# A nanobody at the helix and strand of a DNA-binding protein

The target is a single-stranded DNA-binding protein from Bacillota: MLNKFMVAGRLTADPEIQTKGESRLCKFTIACDRPKRKGEENPETDFFTCTAWNRNADVIVDWFGKGDMVTLVGAVHINRYEKDGQKRSSTEVKVEEIHFNGGKKRENTATTANSYENPYAGTEDDPLF

The starting nanobody, numbered sequentially along its chain: QVQLQESGGGLVQAGGSLRLSCAVSGSDLIINTMGWYRQAPGKQREFVASIAPRGRAKYRDSVKGRFTISRDNAKNTVYLQMNSLKPEDTAVYYCNAEIIVSSNLDDTEDYWGQGTQVTVSS

A model of the two together, with the target as the first chain:
Amino acid sequence: MLNKFMVAGRLTADPEIQTKGESRLCKFTIACDRPKRKGEENPETDFFTCTAWNRNADVIVDWFGKGDMVTLVGAVHINRYEKDGQKRSSTEVKVEEIHFNGGKKRENTATTANSYENPYAGTEDDPLF
Amino acid sequence: QVQLQESGGGLVQAGGSLRLSCAVSGSDLIINTMGWYRQAPGKQREFVASIAPRGRAKYRDSVKGRFTISRDNAKNTVYLQMNSLKPEDTAVYYCNAEIIVSSNLDDTEDYWGQGTQVTVSS
Repeated sequence: MLNKFMVAGRLTADPEIQTKGESRLCKFTIACDRPKRKGEENPETDFFTCTAWNRNADVIVDWFGKGDMVTLVGAVHINRYEKDGQKRSSTEVKVEEIHFNGGKKRENTATTANSYENPYAGTEDDPLF
Repeated sequence: QVQLQESGGGLVQAGGSLRLSCAVSGSDLIINTMGWYRQAPGKQREFVASIAPRGRAKYRDSVKGRFTISRDNAKNTVYLQMNSLKPEDTAVYYCNAEIIVSSNLDDTEDYWGQGTQVTVSS
């Protein structure tokens, strides 16, 4: 069935990659501002939790950091689970394509393979009802 | 035109060290992963190490702790520091660069160097 989601937004934190068995996972959040209404000082912002696997995870951590703009194509997945006896759901975008959104990657100097740590705070989940 | 030129190979005794370099030439390059592969006579080419644009590195298990990969993005150059060399490390070492060719980061082309011989005597 058709399930496609397209969004451009900015990473809220530096992404981190995790190893899950033979797979690699990157969970990250992007901020997408809604159109600013006349007279508003700040627009409303939508936050999309995204998951990227394997090569897509590599590309996210290798090219994007906090504040960087990215364009994504993916599918919306709604995960249902139980926490503390209550039914809950979480909504995430499973990344399928990653595109540059204009602007060139920042010039990098020589780098060592140092650890970088930018843990994103946990994703807030909605109750099912 | 994209060209890769390796250097730094040679003959060394077991326990010794060598440093390989590979410079990627071309204009307006967007280089994703850079890395090193090796091929011993009669064997298939095998992965040695790779490094991403922001420094995330991967290593073949047999070289972890002995080899260190690094890159200089201003010079489009990747390095492989090889310490505690063993006769089993003897091979032709090939530089690889994965170059992004469009705004879609999945749209890539692989380029390879001509290779540099590393020989480790017992």

The site comprises a target helix spanning R55 to W63, the loop after it, and a strand leading from E96 to F100. All structures and binding effects here are computed, and only experiment could confirm them.

Each step alters the template, meaning the best design so far. Swapped residues belong to the binder, and the partners they touch belong to the target.

## CDR3 beside the helix

Step 1 is T33->I/A57->T/D106->S. T33 and A57 have no steady partners, while D106 in CDR3 forms a salt bridge with R55. Carrying these swaps, the binder is improved in predicted binding and becomes the template. The pose shifts: S106 hydrogen-bonds to N56, I33 grazes D62, and T57 grazes Y116 and E117. The salt bridge appears dispensable, though no single swap can be credited.

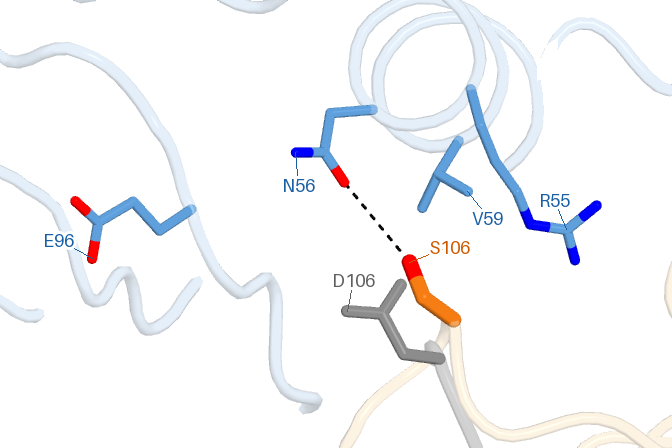
D106->S near target R55 and N56, with the old side chain gray, the new one orange and target residues blue. In every panel, a dashed line is a polar contact in that particular model; some don't hold up in repeat predictions, and the text doesn't count them.

Step 2 is L105->P/S106->T. L105 nestles among V59, W63, F64, I98, H99 and F100 and bonds backbone to backbone with I98; S106 bonds to N56. Introduced together, the swaps are neutral for modelled binding, so the template stays. Proline, lacking an amide hydrogen, loses the backbone bond but still touches V59, I98 and F100, which may suffice. T106 rests against R55.

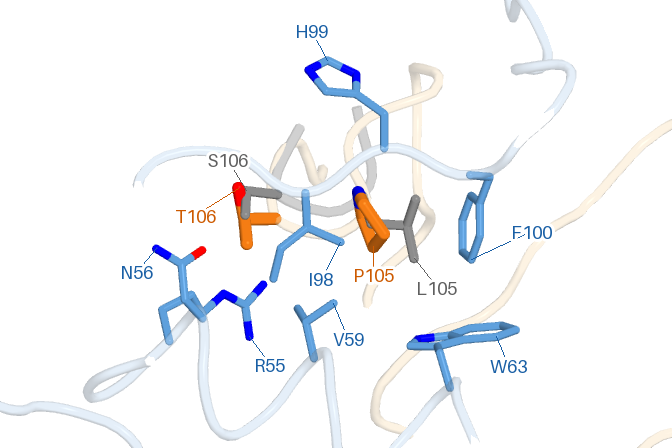
L105->P/S106->T near target R55, V59, I98 and F100, with the old binder overlaid on the new pose.

Step 3 is N32->S/P53->I/S106->Y. N32 in CDR1 hydrogen-bonds to W63, P53 in CDR2 lies against D62 and W63, and S106 bonds to N56. What this variant does to predicted binding is reduce it sharply. No reliable pose emerges, so disturbance around W63 and crowding by tyrosine are only guesses.

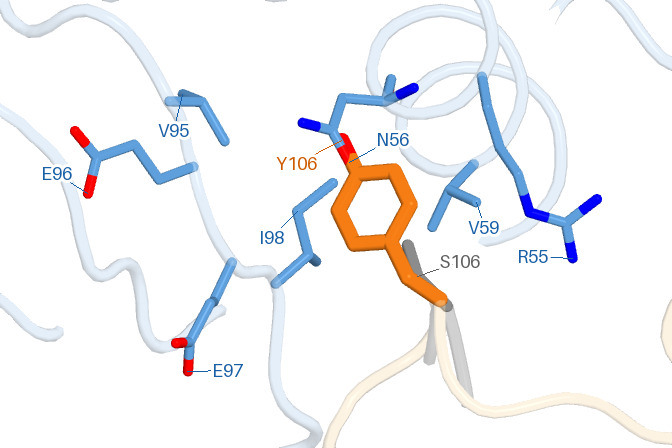
S106->Y overlaid on the template's pose, near target R55, N56 and E96.

## The loops around target W63

Step 4 is N32->D/Y59->I. N32 touches and bonds to W63, and Y59 leans on A113. With these swaps, affinity is expected to increase, and the variant becomes the template. D32 keeps both W63 interactions despite the like charge of nearby D62; I59 has no steady partner. In the shifted pose, binder N104 trades H99 for E97 and the I98 backbone, while binder I100 and S103 release F100. This resettling may explain the gain.

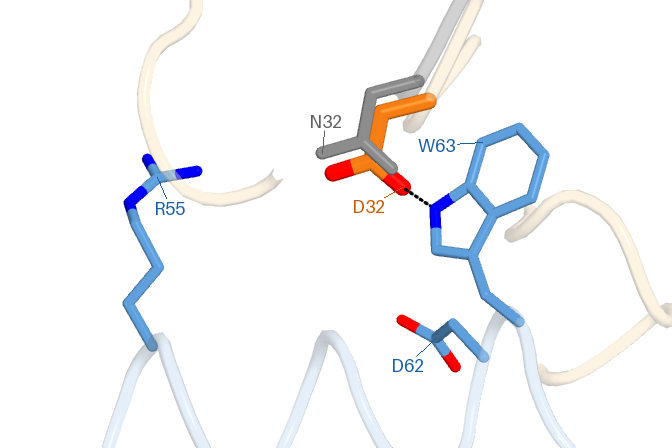
N32->D beside target R55, D62 and W63.

Step 5 is I31->T/P53->A. I31 only brushes W63, whereas P53 sits against D62 and W63. Carrying this pair, the binder is greatly impaired in modelled binding. T31 still brushes W63, but A53 loses D62, and binder I30 leaves F100 as the pose moves. Proline's rigid ring may help shape CDR2.

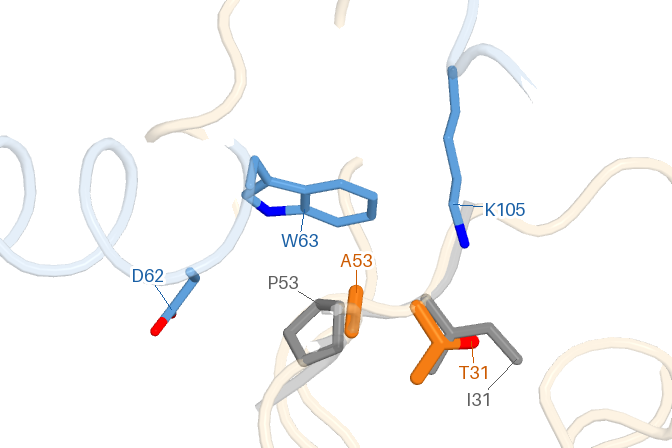
P53->A/I31->T near target D62 and W63.

Step 6 is P53->E/S103->W. P53 contacts D62 and W63, and S103 hydrogen-bonds to H99 through backbone and side chain. These swaps are a major predicted setback, leaving no dependable pose. Glutamate could repel D62, and tryptophan cannot mimic serine's small hydroxyl.

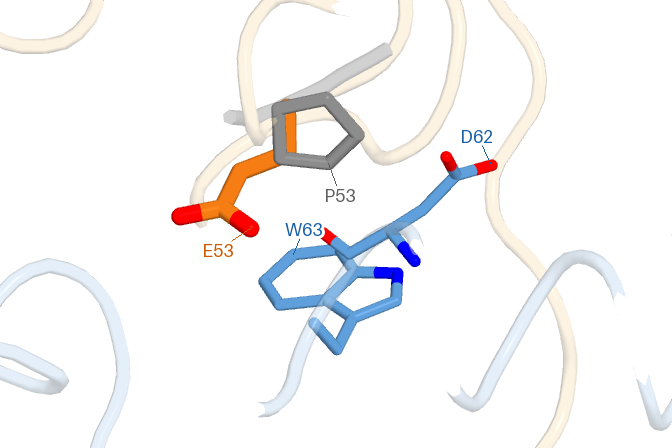
P53->E overlaid on the template's pose, beside target D62 and W63.

## The helix face and adjoining strand

Step 7 is I33->T/S106->L. I33 grazes D62, while S106 touches R55 and bonds to N56. The variant cuts computed binding steeply. T33 has no steady partner, L106 spreads over R55, N56 and V59, and binder N104 loses its bond to I98. The bulkier leucine may push CDR3 out of position.

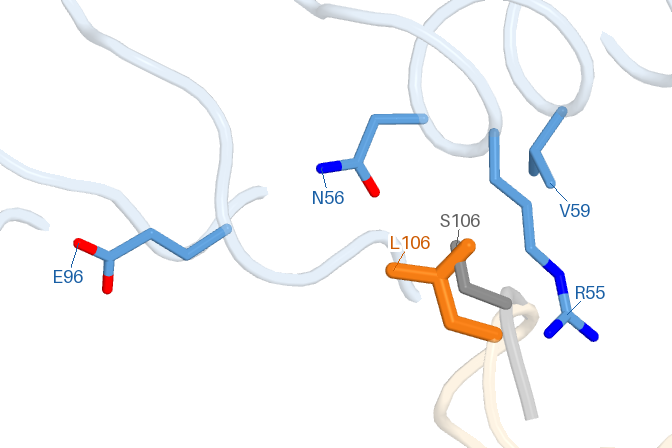
S106->L beside target R55, N56 and V59.

Step 8 is P53->M/L105->R. P53 meets D62 and W63, while L105 sits among V59, F64, I98 and F100. With this pair, predicted affinity falls a long way, and no pose is trustworthy. Burying a charge among nonpolar side chains is probably costly, although the proline is gone too.

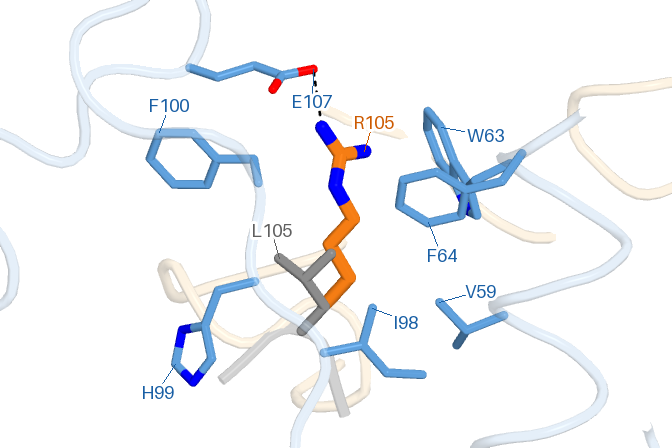
L105->R near target V59, F64, I98 and F100.

Step 9 is I31->V/R54->S/R56->Q. I31 brushes W63. In CDR2, R54 lies along D62 and W63 and bonds to the F64 backbone, while R56 touches V61 and forms salt bridges with D58 and D62. Carrying all three swaps, the binder is severely impaired in predicted binding, with no reliable pose. Removing two positive charges opposite an acidic helix is a plausible cause.

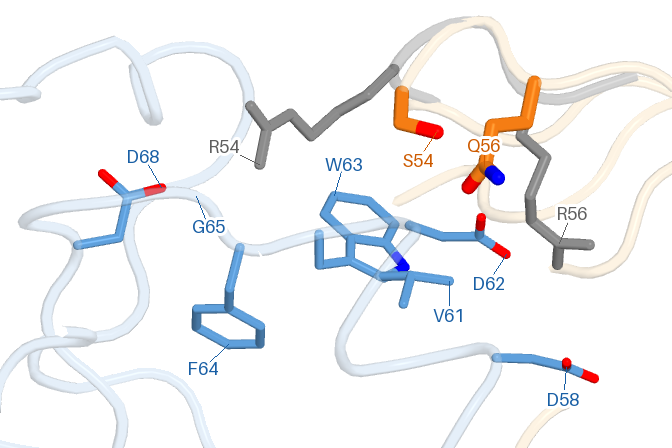
R54->S/R56->Q overlaid on the template's pose, near target D58, D62 and W63.

Step 10 is I30->L/I33->M/R56->Y. I30 rests on W63 and F100, I33 grazes D62, and R56 pairs with D58 and D62. Introduced together, these are a setback for modelled binding. The pose shifts, L30 trades W63 for R106, and neither M33 nor Y56 finds a steady partner. Lost packing and lost charge pairing may both contribute.

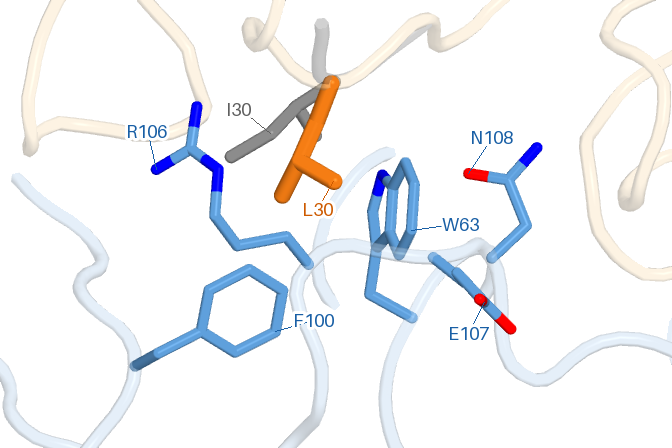
I30->L near target W63, F100 and R106, with the old binder overlaid on the new pose.

Step 11 is R56->K/E98->D/L105->F. R56 pairs with the helix aspartates, E98 has no steady partner, and L105 fills the nonpolar patch between helix and strand. The variant greatly reduces predicted binding. F105 touches more of the target, but K56 merely skims I17, V61 and D62, and binder N104 loses its I98 bond. Extra contacts need not mean a better fit: the larger ring may displace the loop.

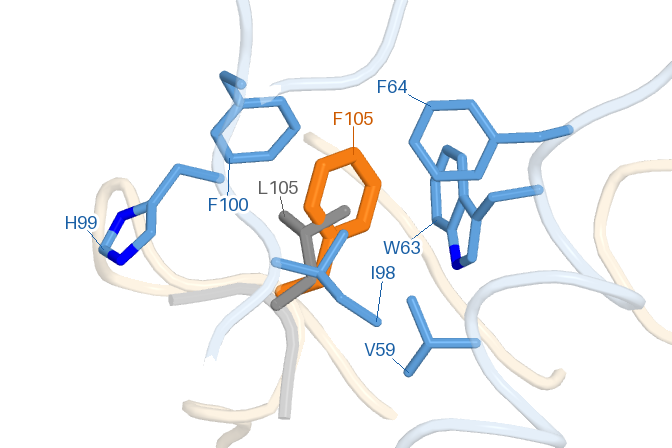
L105->F among target V59, W63, F64, I98 and F100.

Step 12 is V101->I/S106->A. V101 has no steady partner; S106 touches R55 and bonds to N56. With these swaps, affinity is expected to rise, and this becomes the template. The pose shifts and A106 bonds to R55 through its backbone, while I101 still lacks a steady partner. A small side chain may let CDR3 settle better, though isoleucine could act indirectly.

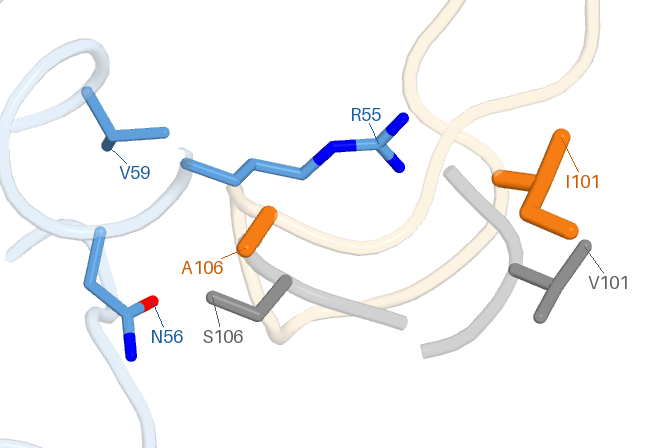
S106->A/V101->I, with target R55, N56 and V59.

## The rim of the site

Step 13 is R54->H/A106->D. R54 now lies along D62 and W63 and forms a salt bridge with D68; A106 bonds to R55. Carrying this pair, the binder is far weaker in the model and adopts a different pose. H54 bonds to the W63 backbone and touches F64, D68 and F100, while D106 only grazes R55. Shorter, mostly uncharged histidine probably substitutes poorly for arginine.

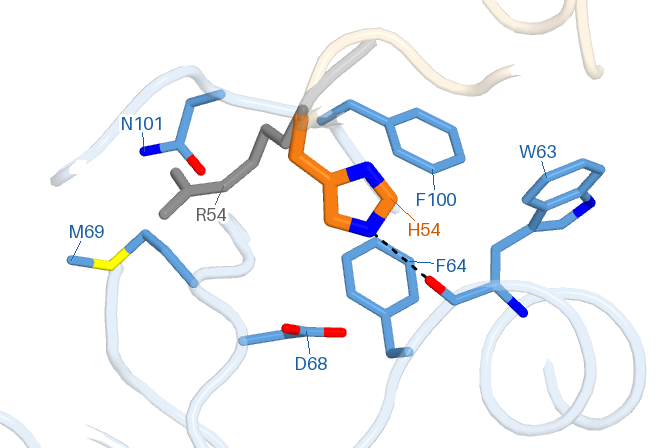
R54->H near target W63, F64 and D68, with the old binder overlaid on the new pose.

Step 14 is D28->L/A52->S. D28 skims R106, and A52 touches D62. The pair is neutral for predicted binding and is not kept. L28 has no steady partner, and S52 retains D62. Binder R56 loses both salt bridges, perhaps offset by binder E98 pairing with R55 and by new packing on D62.

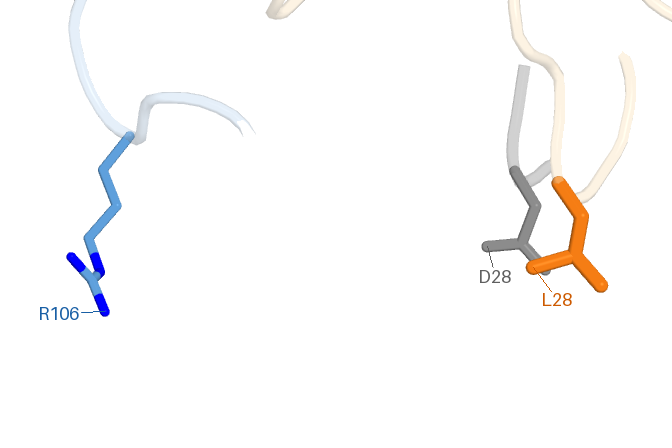
D28->L near target R106.

Step 15 is R54->S/S103->D. R54 contacts D62, W63 and D68, and S103 bonds to H99. The variant lowers computed binding drastically and yields no credible pose. Serine lacks arginine's reach and charge, and aspartate may also disrupt the bonding to H99.

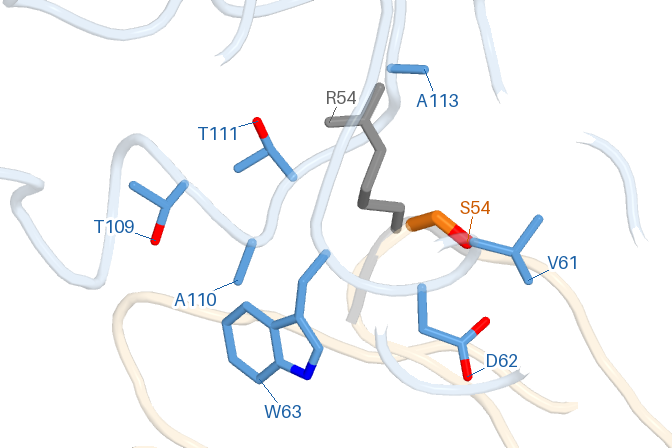
R54->S overlaid on the template's pose, near target D62 and W63.

Step 16 is D28->G/I33->V/R54->K. D28 and I33 lightly touch R106 and D62, respectively, and R54 contacts D62, W63 and D68. With these swaps, affinity is expected to stay put, so the template remains. G28 and V33 have no steady partners. K54 loses the D68 bridge but stays on D62 and W63 and bonds to the F64 backbone, suggesting that length and positive charge matter more than that particular bridge.

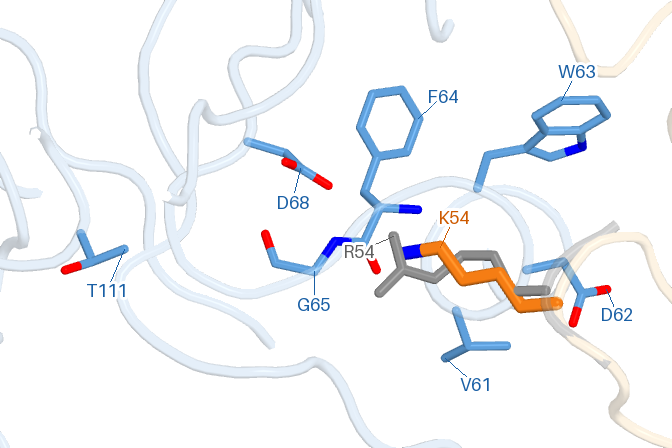
R54->K near target D62, W63, F64 and D68.

Step 17 is R54->Y/I100->T. Both old residues rest on W63, with R54 also meeting D62 and D68. Carrying these swaps, the binder is heavily impaired in predicted binding. In a shifted pose, Y54 touches W63 and K104 but neither aspartate, and T100 loses steady contact. Lost charge and thinner nonpolar cover on W63 are both plausible reasons.

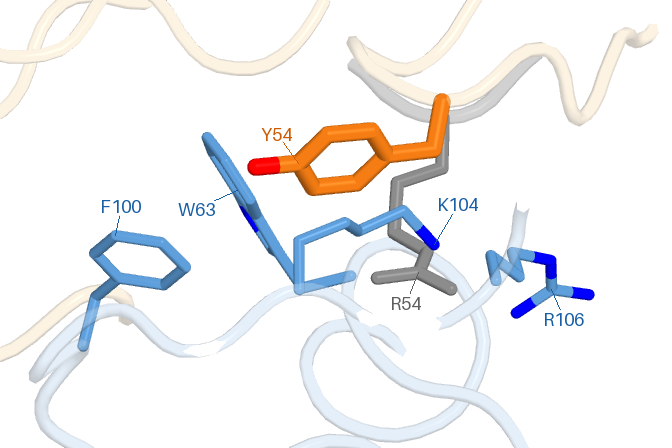
R54->Y near target W63 and K104, with the old binder overlaid on the new pose.

Step 18 is I31->P/N104->Y. I31 brushes W63, while N104 touches E97 and bonds to the I98 backbone. Introduced together, they are a large setback for modelled binding, without a reliable pose. Proline may distort CDR1, or tyrosine may fit badly against the strand.

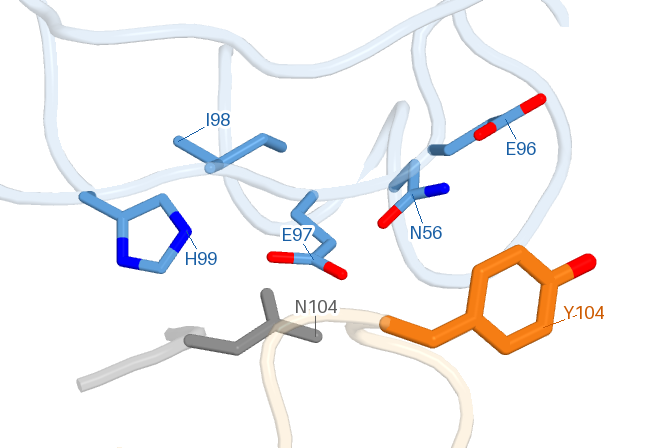
N104->Y overlaid on the template's pose, near target E97, I98 and H99.

## What the target wants

The best design comes from step 12 and carries N32->D/T33->I/A57->T/Y59->I/V101->I/D106->A. It is predicted to bind far better than the start, with a confidently modelled interface.

Its sequence: QVQLQESGGGLVQAGGSLRLSCAVSGSDLIIDIMGWYRQAPGKQREFVASIAPRGRTKIRDSVKGRFTISRDNAKNTVYLQMNSLKPEDTAVYYCNAEIIISSNLADTEDYWGQGTQVTVSS

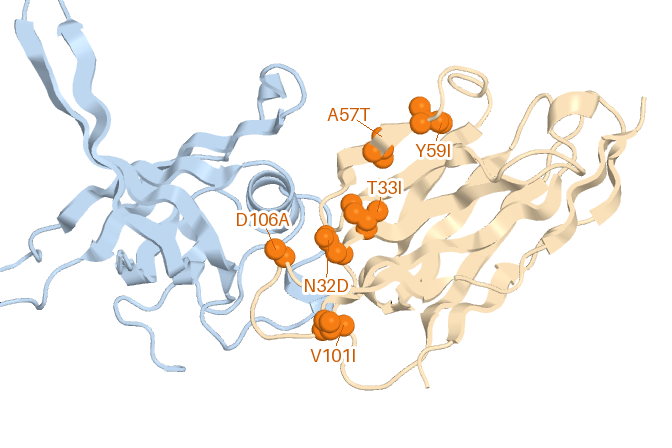
The final complex, with the target pale blue, the binder pale orange and side chains that differ from the start as orange spheres.

The predictions favor surrounding target W63 with nonpolar binder I30, P53 and I100, plus a hydrogen bond from position 32. Facing target D58, D62 and D68, they favor long, positive side chains: arginine or lysine at binder 54, and arginine at 56.

Along the target strand, they favor small, hydrogen-bonding S103 and N104 in the binder, followed by a moderately sized nonpolar residue at 105 against target V59, F64, I98 and F100. Binder 106, beside target R55, does best when small.

Since swaps always come in groups, the warnings are inferences: avoid replacing binder P53, removing the charge at 54, putting arginine at 105, or adding bulk anywhere from 103 to 106.